Shaping a minibinder for a Terrabacter nucleoside deaminase

Our target is a nucleoside deaminase from Terrabacter, or possibly one domain of it: MTVKPSAGSDSDRDMLAVALDEARAGLAEGGIPIGGALFAADGTLLGRGRNRRVQEDDPSIHGETDAFRKAGRQRSYRGTTMVTTLSPCWYCSGLIRQFGISRLVIGESRTFTGGHDWLADDAGVEVVLLDDPDCVRMMTDFIAARPDLWNEDIGVD

We start from this minibinder: DEFESDYDLIREALRILREIMPNDKDMQQMIRMALRIVDKAREKGIENDNFVIIHLFILLGFLAEIARKKGITSPELDRLMEEVRRRLRRYFQ

Predicted starting complex, target first:
């Protein structure tokens, strides 16, 4: 089943704003503008991060993995929400499933579609796809300006 | 025992996937992405980074499932995936 865009809640949009701020910071550093954040069930921000492939010369640092690591060790990720400006790639989708993150809020999946349908269908993750026009525009502009960096990040020659 | 490094096991599984699905553009893209992570981790000397290793093992499970759903089988890949699952279990004890 394909996850369809929805308006989400005010809380979902507030969480996306945190991830979007991270994405903008990454862009200002010359990096790929993808941000993420992890929130507890009660809305507490546990960690926030951004793609750092360029900044740290490390392809394993995506917005989701950066946010996850910065949250530090949690005894359980049940009830947590991962928010990301862009549909999580297959590597990050595996992270969400493995650690039992309950909820995924996605800014957009127009410029890239990763594993969020699989997460919804096979892992029981509640997926909210906001289809946020600011997220779409930022990534579209970046891909047009730096297709080489984007292709490297997603495994395109 | 055959692979002292988890990265060597991951790389070999990815190599087999590349060989058995050479014309599947989506699979090749995912393999290239995974190999770039593996190769950089080894260059930086990030050995035994459990976070990266665990997620690469999980990604391998996903890629192997894609191959299976498309009717593509490999006894050698199946053998490696049994070892991947064994090592993954140790990370969660």
């Amino acid at each position: 089943m394909t996850v369809k865009p929805s308006a989400g809640s005010d809380s979902d949009r507030d969480m996306l704003a945190v991830a979007l701020d991270e994405a903008r910071a990454g862009l200002a550093e010359g990096g790929i503008p993808i941000g993420g954040a992890l929130f507890a069930a009660d809305g507490t921000l546990l960690g926030r991060g951004r793609n750092r492939r360029v900044q740290e010369d490390d392809p394993s640092i995506h917005g989701e993995t950066d946010a996850f690591r910065k949250a530090g060790r949690q005894r359980s990720y049940r009830g947590t929400t991962m928010v990301t400006t862009l549909s999580p790639c297959w590597y990050c989708s595996g992270l969400i499933r493995q650690f039992g993150i309950s909820r995924l809020v996605i800014g957009e999946s127009r410029t890239f579609t990763g594993g969020h349908d699989w997460l919804a269908d096979d892992a029981g993750v509640e997926v909210v796809l906001l289809d946020d026009p600011d997220c779409v525009r930022m990534m579209t502009d970046f891909i047009a300006a730096r297709p080489d960096l984007w292709n490297e990040d997603i495994g395109v020659d | 025992d055959e692979f002292e490094s988890d990265y060597d096991l991951i790389r070999e599984a990815l190599r087999i996937l590349r060989e058995i699905m050479p014309n599947d553009k989506d699979m090749q893209q995912m393999i290239r992405m995974a190999l770039r992570i593996v190769d950089k981790a080894r260059e930086k000397g990030i050995e035994n980074d459990n976070f990266v290793i665990i997620h690469l093992f999980i990604l391998l499970g996903f890629l192997a499932e894609i191959a299976r759903k498309k009717g593509i089988t490999s006894p050698e890949l199946d053998r490696l995936m049994e070892e991947v699952r064994r090592r993954l279990r140790r990370y969660f004890q």

Every structure and binding outcome here comes from prediction, and none from measurement.

We begin in the binder's second helix, with threonine in place of Gln29 and asparagine in place of Met33. Gln29 hydrogen-bonds to the backbone of target Ile154 and lies along Ile154 to Val156, while Met33 rests on target Cys89 and Trp90. The pair is predicted to be strongly deleterious, and no reliable complex emerges. The shorter side chains may fall short of their partners, but we cannot say which matters more. We keep the starting design as the parent sequence.

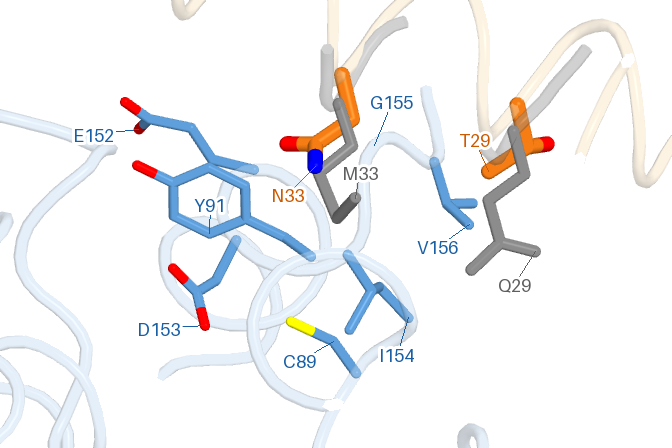
Threonine for Gln29 and asparagine for Met33 near target Cys89 and Ile154, with old side chains gray, new ones orange and target residues blue. Each close-up shows one of several predicted models, with close polar atoms joined by dashes; the text follows the consensus of the predictions, so the two can differ.

Next comes methionine in place of Phe92, which touches target Gln98 from the binder's fourth helix. The predicted effect is positive. Methionine keeps that contact and also reaches target Phe99, perhaps because a flexible chain settles against this surface more easily than a rigid ring. Met92 joins the parent sequence.

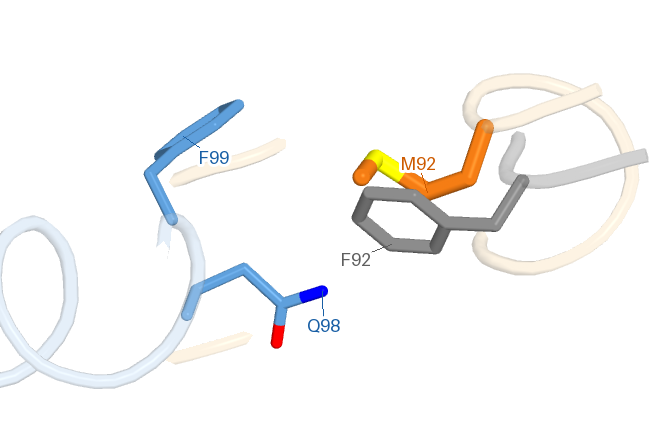
Methionine for Phe92, beside target Gln98 and Phe99.

Now take arginine in place of Lys40, with serine in place of Asp49. Lys40, in the second helix, forms a salt bridge with target Asp57 and leans on Pro59. Asp49, in a loop, pairs with target Arg69. The calculation heavily disfavors this variant and cannot place it on the target with confidence. Serine gives up a charge pair, and arginine keeps its charge but changes shape, so either could be responsible.

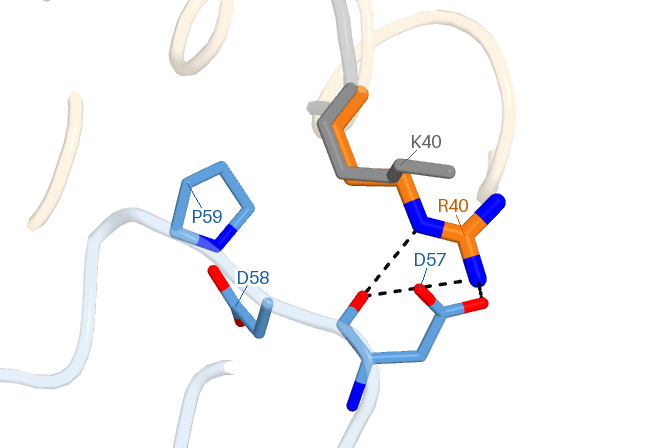
Arginine for Lys40, near target Asp57 and Pro59.

Consider lysine in place of Arg36, also in the second helix. The arginine hydrogen-bonds to the backbone of target Asn151 and Glu152 and makes a salt bridge with Asp157. Predicted binding is weaker, so arginine stays. Lysine loses these links and lies against target Pro59 instead. Positive charge alone seems insufficient: arginine's broad guanidinium group can donate hydrogen bonds to several partners at once.

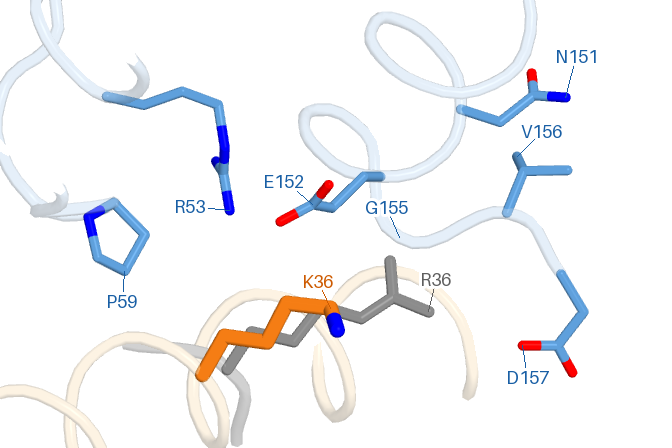
Lysine for Arg36, with target Pro59, Asn151, Glu152 and Asp157.

The next variant has leucine in place of Lys44 and methionine in place of Leu59. Lys44, in the second helix, hydrogen-bonds to the backbone of target Glu56 and Asp57. Leu59, in the third, sits against target Trp90 and Tyr91. Together they are expected to hurt badly, leaving no dependable binding arrangement, and we keep neither. Leucine's side chain cannot supply those hydrogen bonds, a plausible cost, though the methionine may contribute too.

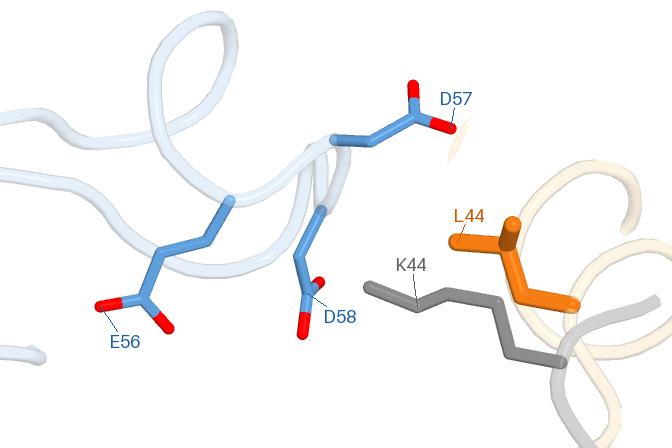
Leucine for Lys44, near target Glu56, Asp57 and Asp58.

What about tryptophan in place of Leu56, a third-helix residue that touches target Tyr91? The predicted effect is strongly negative, and the model finds no convincing complex. The likeliest reading is that the large indole ring has no room where leucine fits. Leu56 remains.

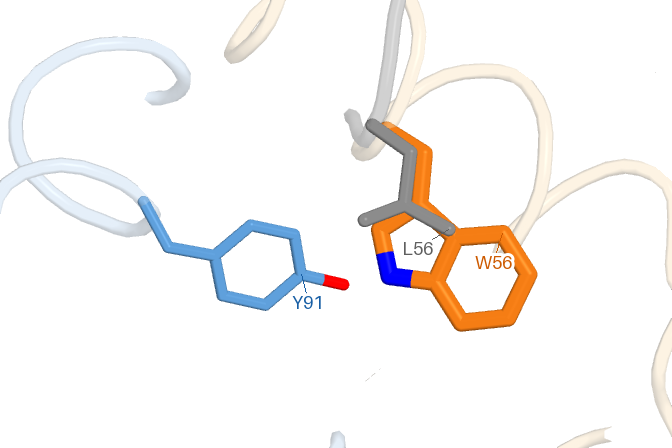
Tryptophan for Leu56, next to target Tyr91.

We turn to alanine in place of Met30 and lysine in place of Ile46. Met30 meets target Trp90 from the second helix, while Ile46, in a loop, only grazes target Asp58. This variant is favored by the calculation and becomes the parent sequence. Alanine still touches Trp90, and binder Asp26 and Met27 now reach that ring too, although binder Leu56 loses touch with target Tyr91. Lys46 makes only glancing contact with Asp58. A smaller residue at 30 may let the helix settle closer, or the new charge may suit the acidic target loop; we cannot separate the two.

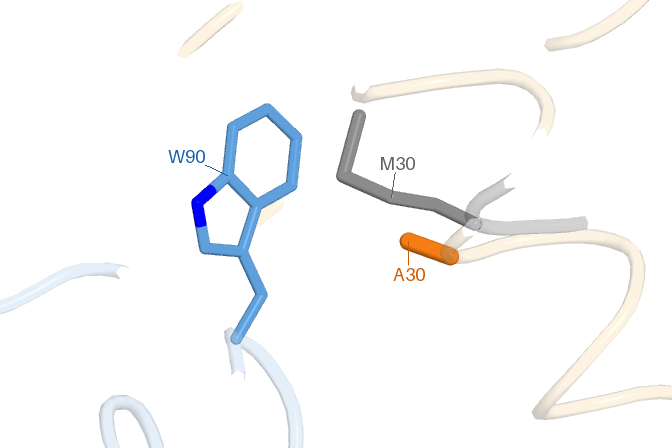
Alanine for Met30, beside target Trp90.

Back at position 36, we put serine in place of Arg36, which in this parent engages the backbone of target Glu152 and the charge of Asp157. The replacement is predicted to be deleterious and is dropped. Serine merely brushes target Arg53 and Pro59. It can form hydrogen bonds, but it is uncharged and apparently too short to reach arginine's partners.

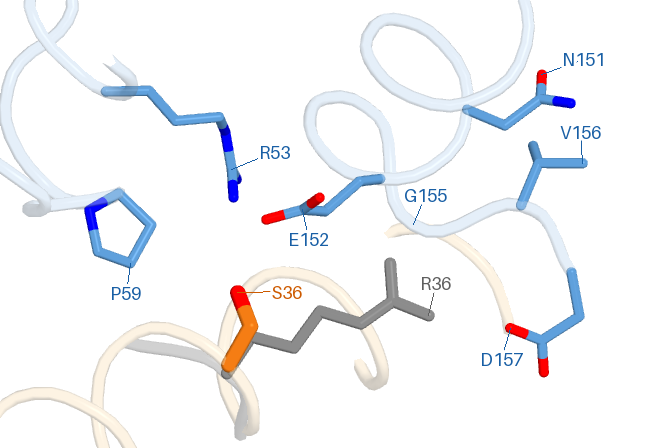
Serine for Arg36, with target Arg53, Pro59, Glu152 and Asp157.

Now we have glycine in place of Arg32 and proline in place of Gly61. Arg32, in the second helix, hydrogen-bonds to the backbone of target Gly155 and pairs with Asp157. Gly61, in the third, has marginal contact with target Arg97. The calculation disfavors the combination, so the parent stands. Gly32 scarcely meets Gly155, Pro61 has no lasting target contact, and binder Asp26 and Met27 leave target Trp90. The lost arginine interactions could explain this, but so could proline's tendency to disrupt a helix.

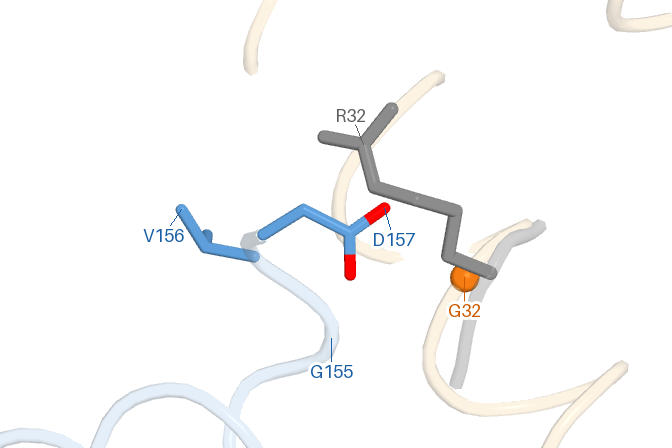
Glycine for Arg32, near target Gly155, Val156 and Asp157.

Next is asparagine in place of Ser74, a loop residue with no consistent target contact. This is predicted to be neutral. Asparagine also stays clear of the target, and although binder Phe62 loses contact with target Arg97, a polar exchange away from the interface seems to matter little. We keep serine.

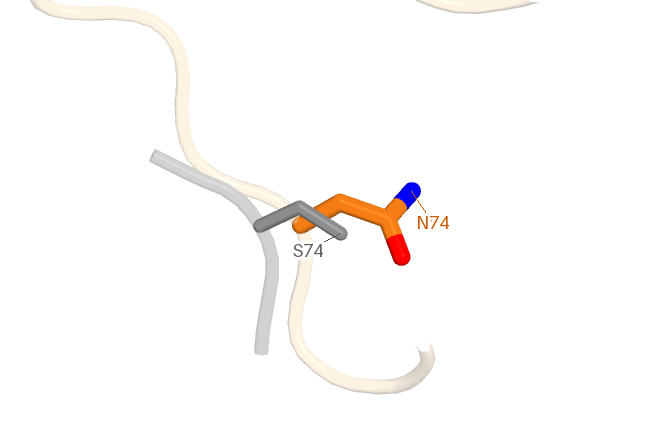
Asparagine for Ser74, with no target residue close enough to draw.

Here is glutamine in place of Met33, which in the current parent lies against target Cys89 and Tyr91. Predicted binding is stronger, and Gln33 is carried forward. It trades those contacts for a hydrogen bond to the backbone of target Asp153, while binder Lys46 gains a salt bridge with target Asp58. Glutamine has roughly methionine's reach, with a polar tip that seems to suit the backbone here. The earlier asparagine is shorter, but it came with another replacement, so length is only a possible explanation for the difference.

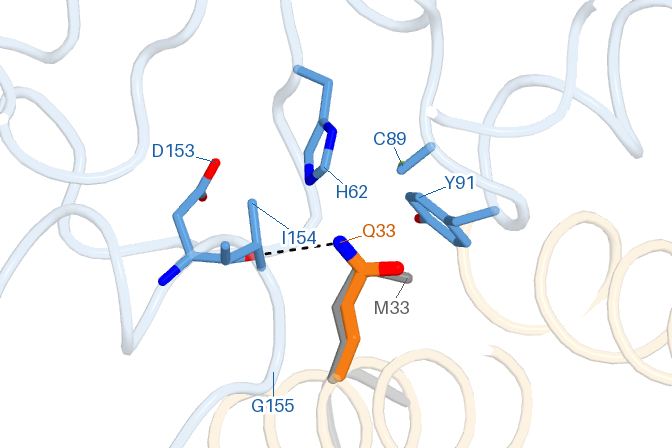
Glutamine for Met33, among target Cys89, Tyr91 and Asp153.

We then combine glycine in place of Arg36 with tyrosine in place of Lys69. Arg36 still holds target Glu152 and Asp157. Lys69, in the third helix, lies on target Trp118 and forms a salt bridge with Asp122. The predicted effect is negative, and neither is retained. Glycine makes only faint contact with target Pro59, and tyrosine keeps Trp118 but loses the salt bridge. The result agrees with the other replacements of Arg36, though tyrosine's share is unknown.

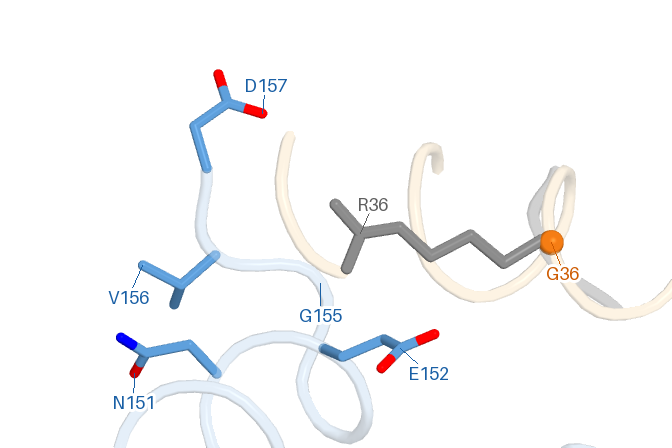
Glycine for Arg36, near target Glu152, Gly155 and Asp157.

Let us reverse a charge, with glutamate in place of Lys40, the partner of target Asp57 and Pro59. This is expected to hurt, and lysine stays. Glutamate keeps Pro59 and finds a salt bridge with target Arg53, but it gives up Asp57 and sits near the negatively charged Glu152. The new pairing probably fails to make up for that loss and the repulsion.

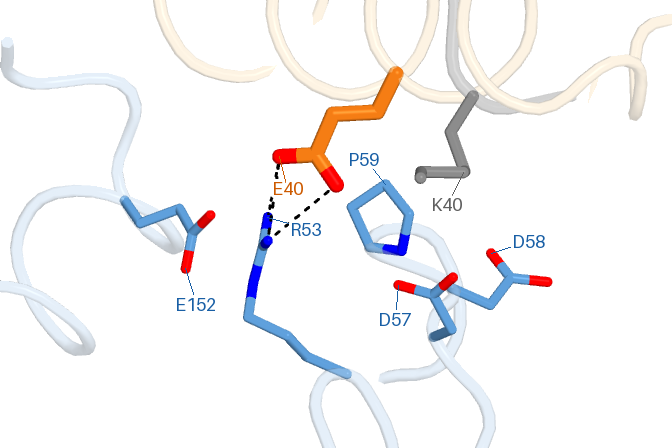
Glutamate for Lys40, with target Arg53, Asp57, Pro59 and Glu152.

In the third helix, we try phenylalanine in place of Ile58, which nestles against target Gly94, Gln98 and Phe99. The variant is disfavored by the calculation and set aside. The ring keeps Gln98 and Phe99 but loses Gly94, and nearby binder His55 loses its hydrogen bonds to target Tyr91. This suggests that the site suits a compact hydrophobic side chain, and that extra bulk disturbs the neighbors.

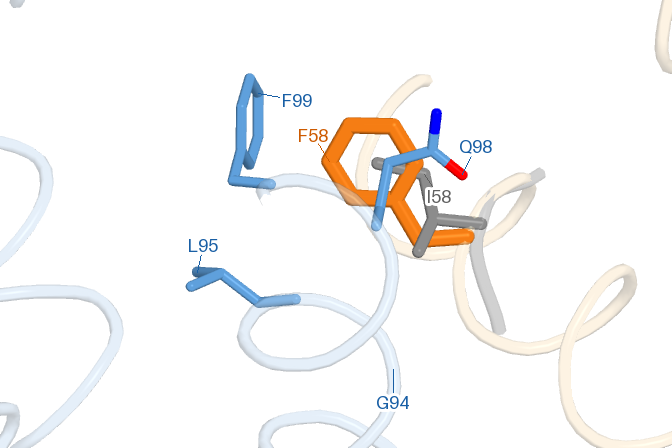
Phenylalanine for Ile58, against target Gly94, Gln98 and Phe99.

Now consider isoleucine in place of Lys40, whose chain runs past target Pro59 to pair with Asp57. Predicted binding is much weaker, with no trustworthy complex to inspect, so the parent is unchanged. Isoleucine cannot make a salt bridge, whereas even glutamate found an alternative partner. This position seems to need a flexible chain with a charged tip, and lysine does best among those tried.

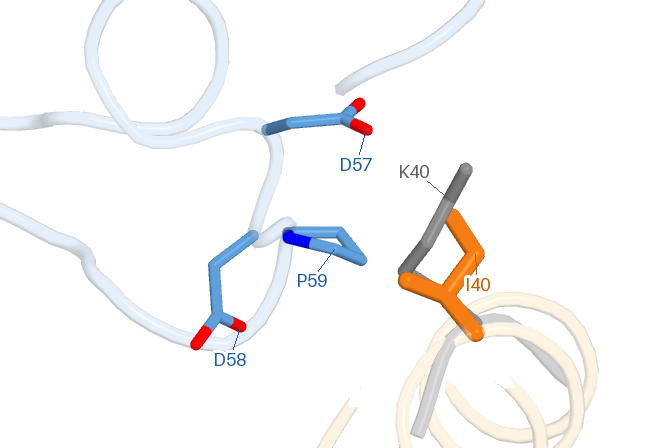
Isoleucine for Lys40, near target Asp57, Asp58 and Pro59.

Another variant puts arginine in place of Ile58, the residue seated on target Gly94, Gln98 and Phe99. It is predicted to be severely deleterious and is not kept. Arginine hydrogen-bonds to Gln98 but loses both Gly94 and Phe99. A new hydrogen bond appears to be poor compensation for a close nonpolar fit, and as with phenylalanine, the larger residue does worse.

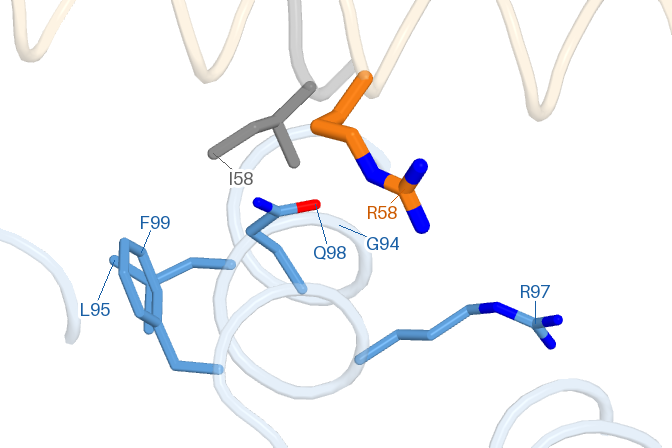
Arginine for Ile58, with target Gly94, Gln98 and Phe99.

Farther along the third helix, we put arginine in place of Ile66, which contacts target Trp90 and Trp118. The predicted effect is strongly negative, and we keep isoleucine. Arginine hardly reaches Trp90 and loses Trp118, while binder Met27 and Phe62 also part from Trp90. Arginine can stack on aromatic rings, but here the long, charged chain seems to unsettle a hydrophobic cluster.

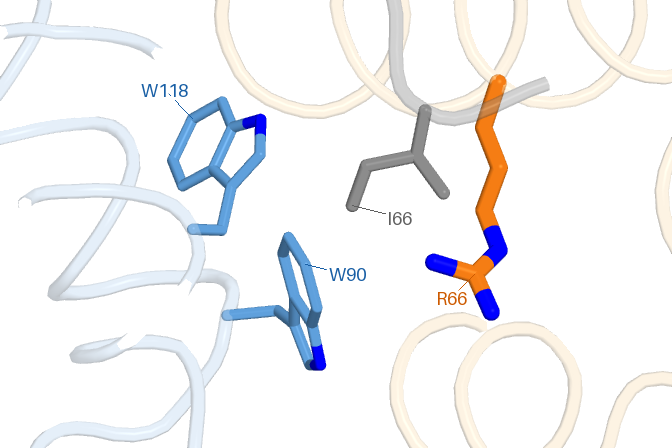
Arginine for Ile66, near target Trp90 and Trp118.

The best design overall therefore carries Ala30, Gln33, Lys46 and Met92. Its modelled interface is confident, and it is predicted to bind much more strongly than the starting design. Its sequence is: DEFESDYDLIREALRILREIMPNDKDMQQAIRQALRIVDKAREKGKENDNFVIIHLFILLGFLAEIARKKGITSPELDRLMEEVRRRLRRYMQ

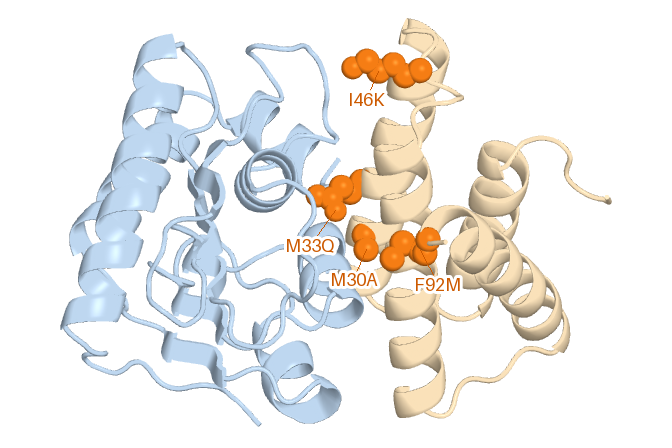
The final complex, with the target pale blue, the binder pale orange and the side chains that differ from the start as orange spheres.

So what does this target want? Along the binder's second helix, the predictions favor long polar side chains. Arg32 and Arg36 pair with target Asp157 and, with Gln29 and Gln33, hydrogen-bond to the target backbone from Glu152 to Gly155. Lys40, Lys44 and the loop's Lys46 meet the acidic stretch from target Glu56 to Asp58. Arginine at 36 and lysine at 40 have the clearest support, since both were replaced on their own.

Along the third helix, the predictions favor well-fitted hydrophobic residues. Binder Ile58 covers target Gly94 and Phe99, while Leu59, Phe62, Leu63 and Ile66 gather around target Trp90, joined by the small Ala30 from the second helix. Flexible Met92 also meets Phe99. Binder Phe51 and His55 extend the modelled interface, though neither was varied, and Lys69 adds a salt bridge to target Asp122. The calculations argue against shortening Arg36, making position 40 acidic or hydrophobic, adding bulk at 56 or 58, and putting arginine at 58 or 66.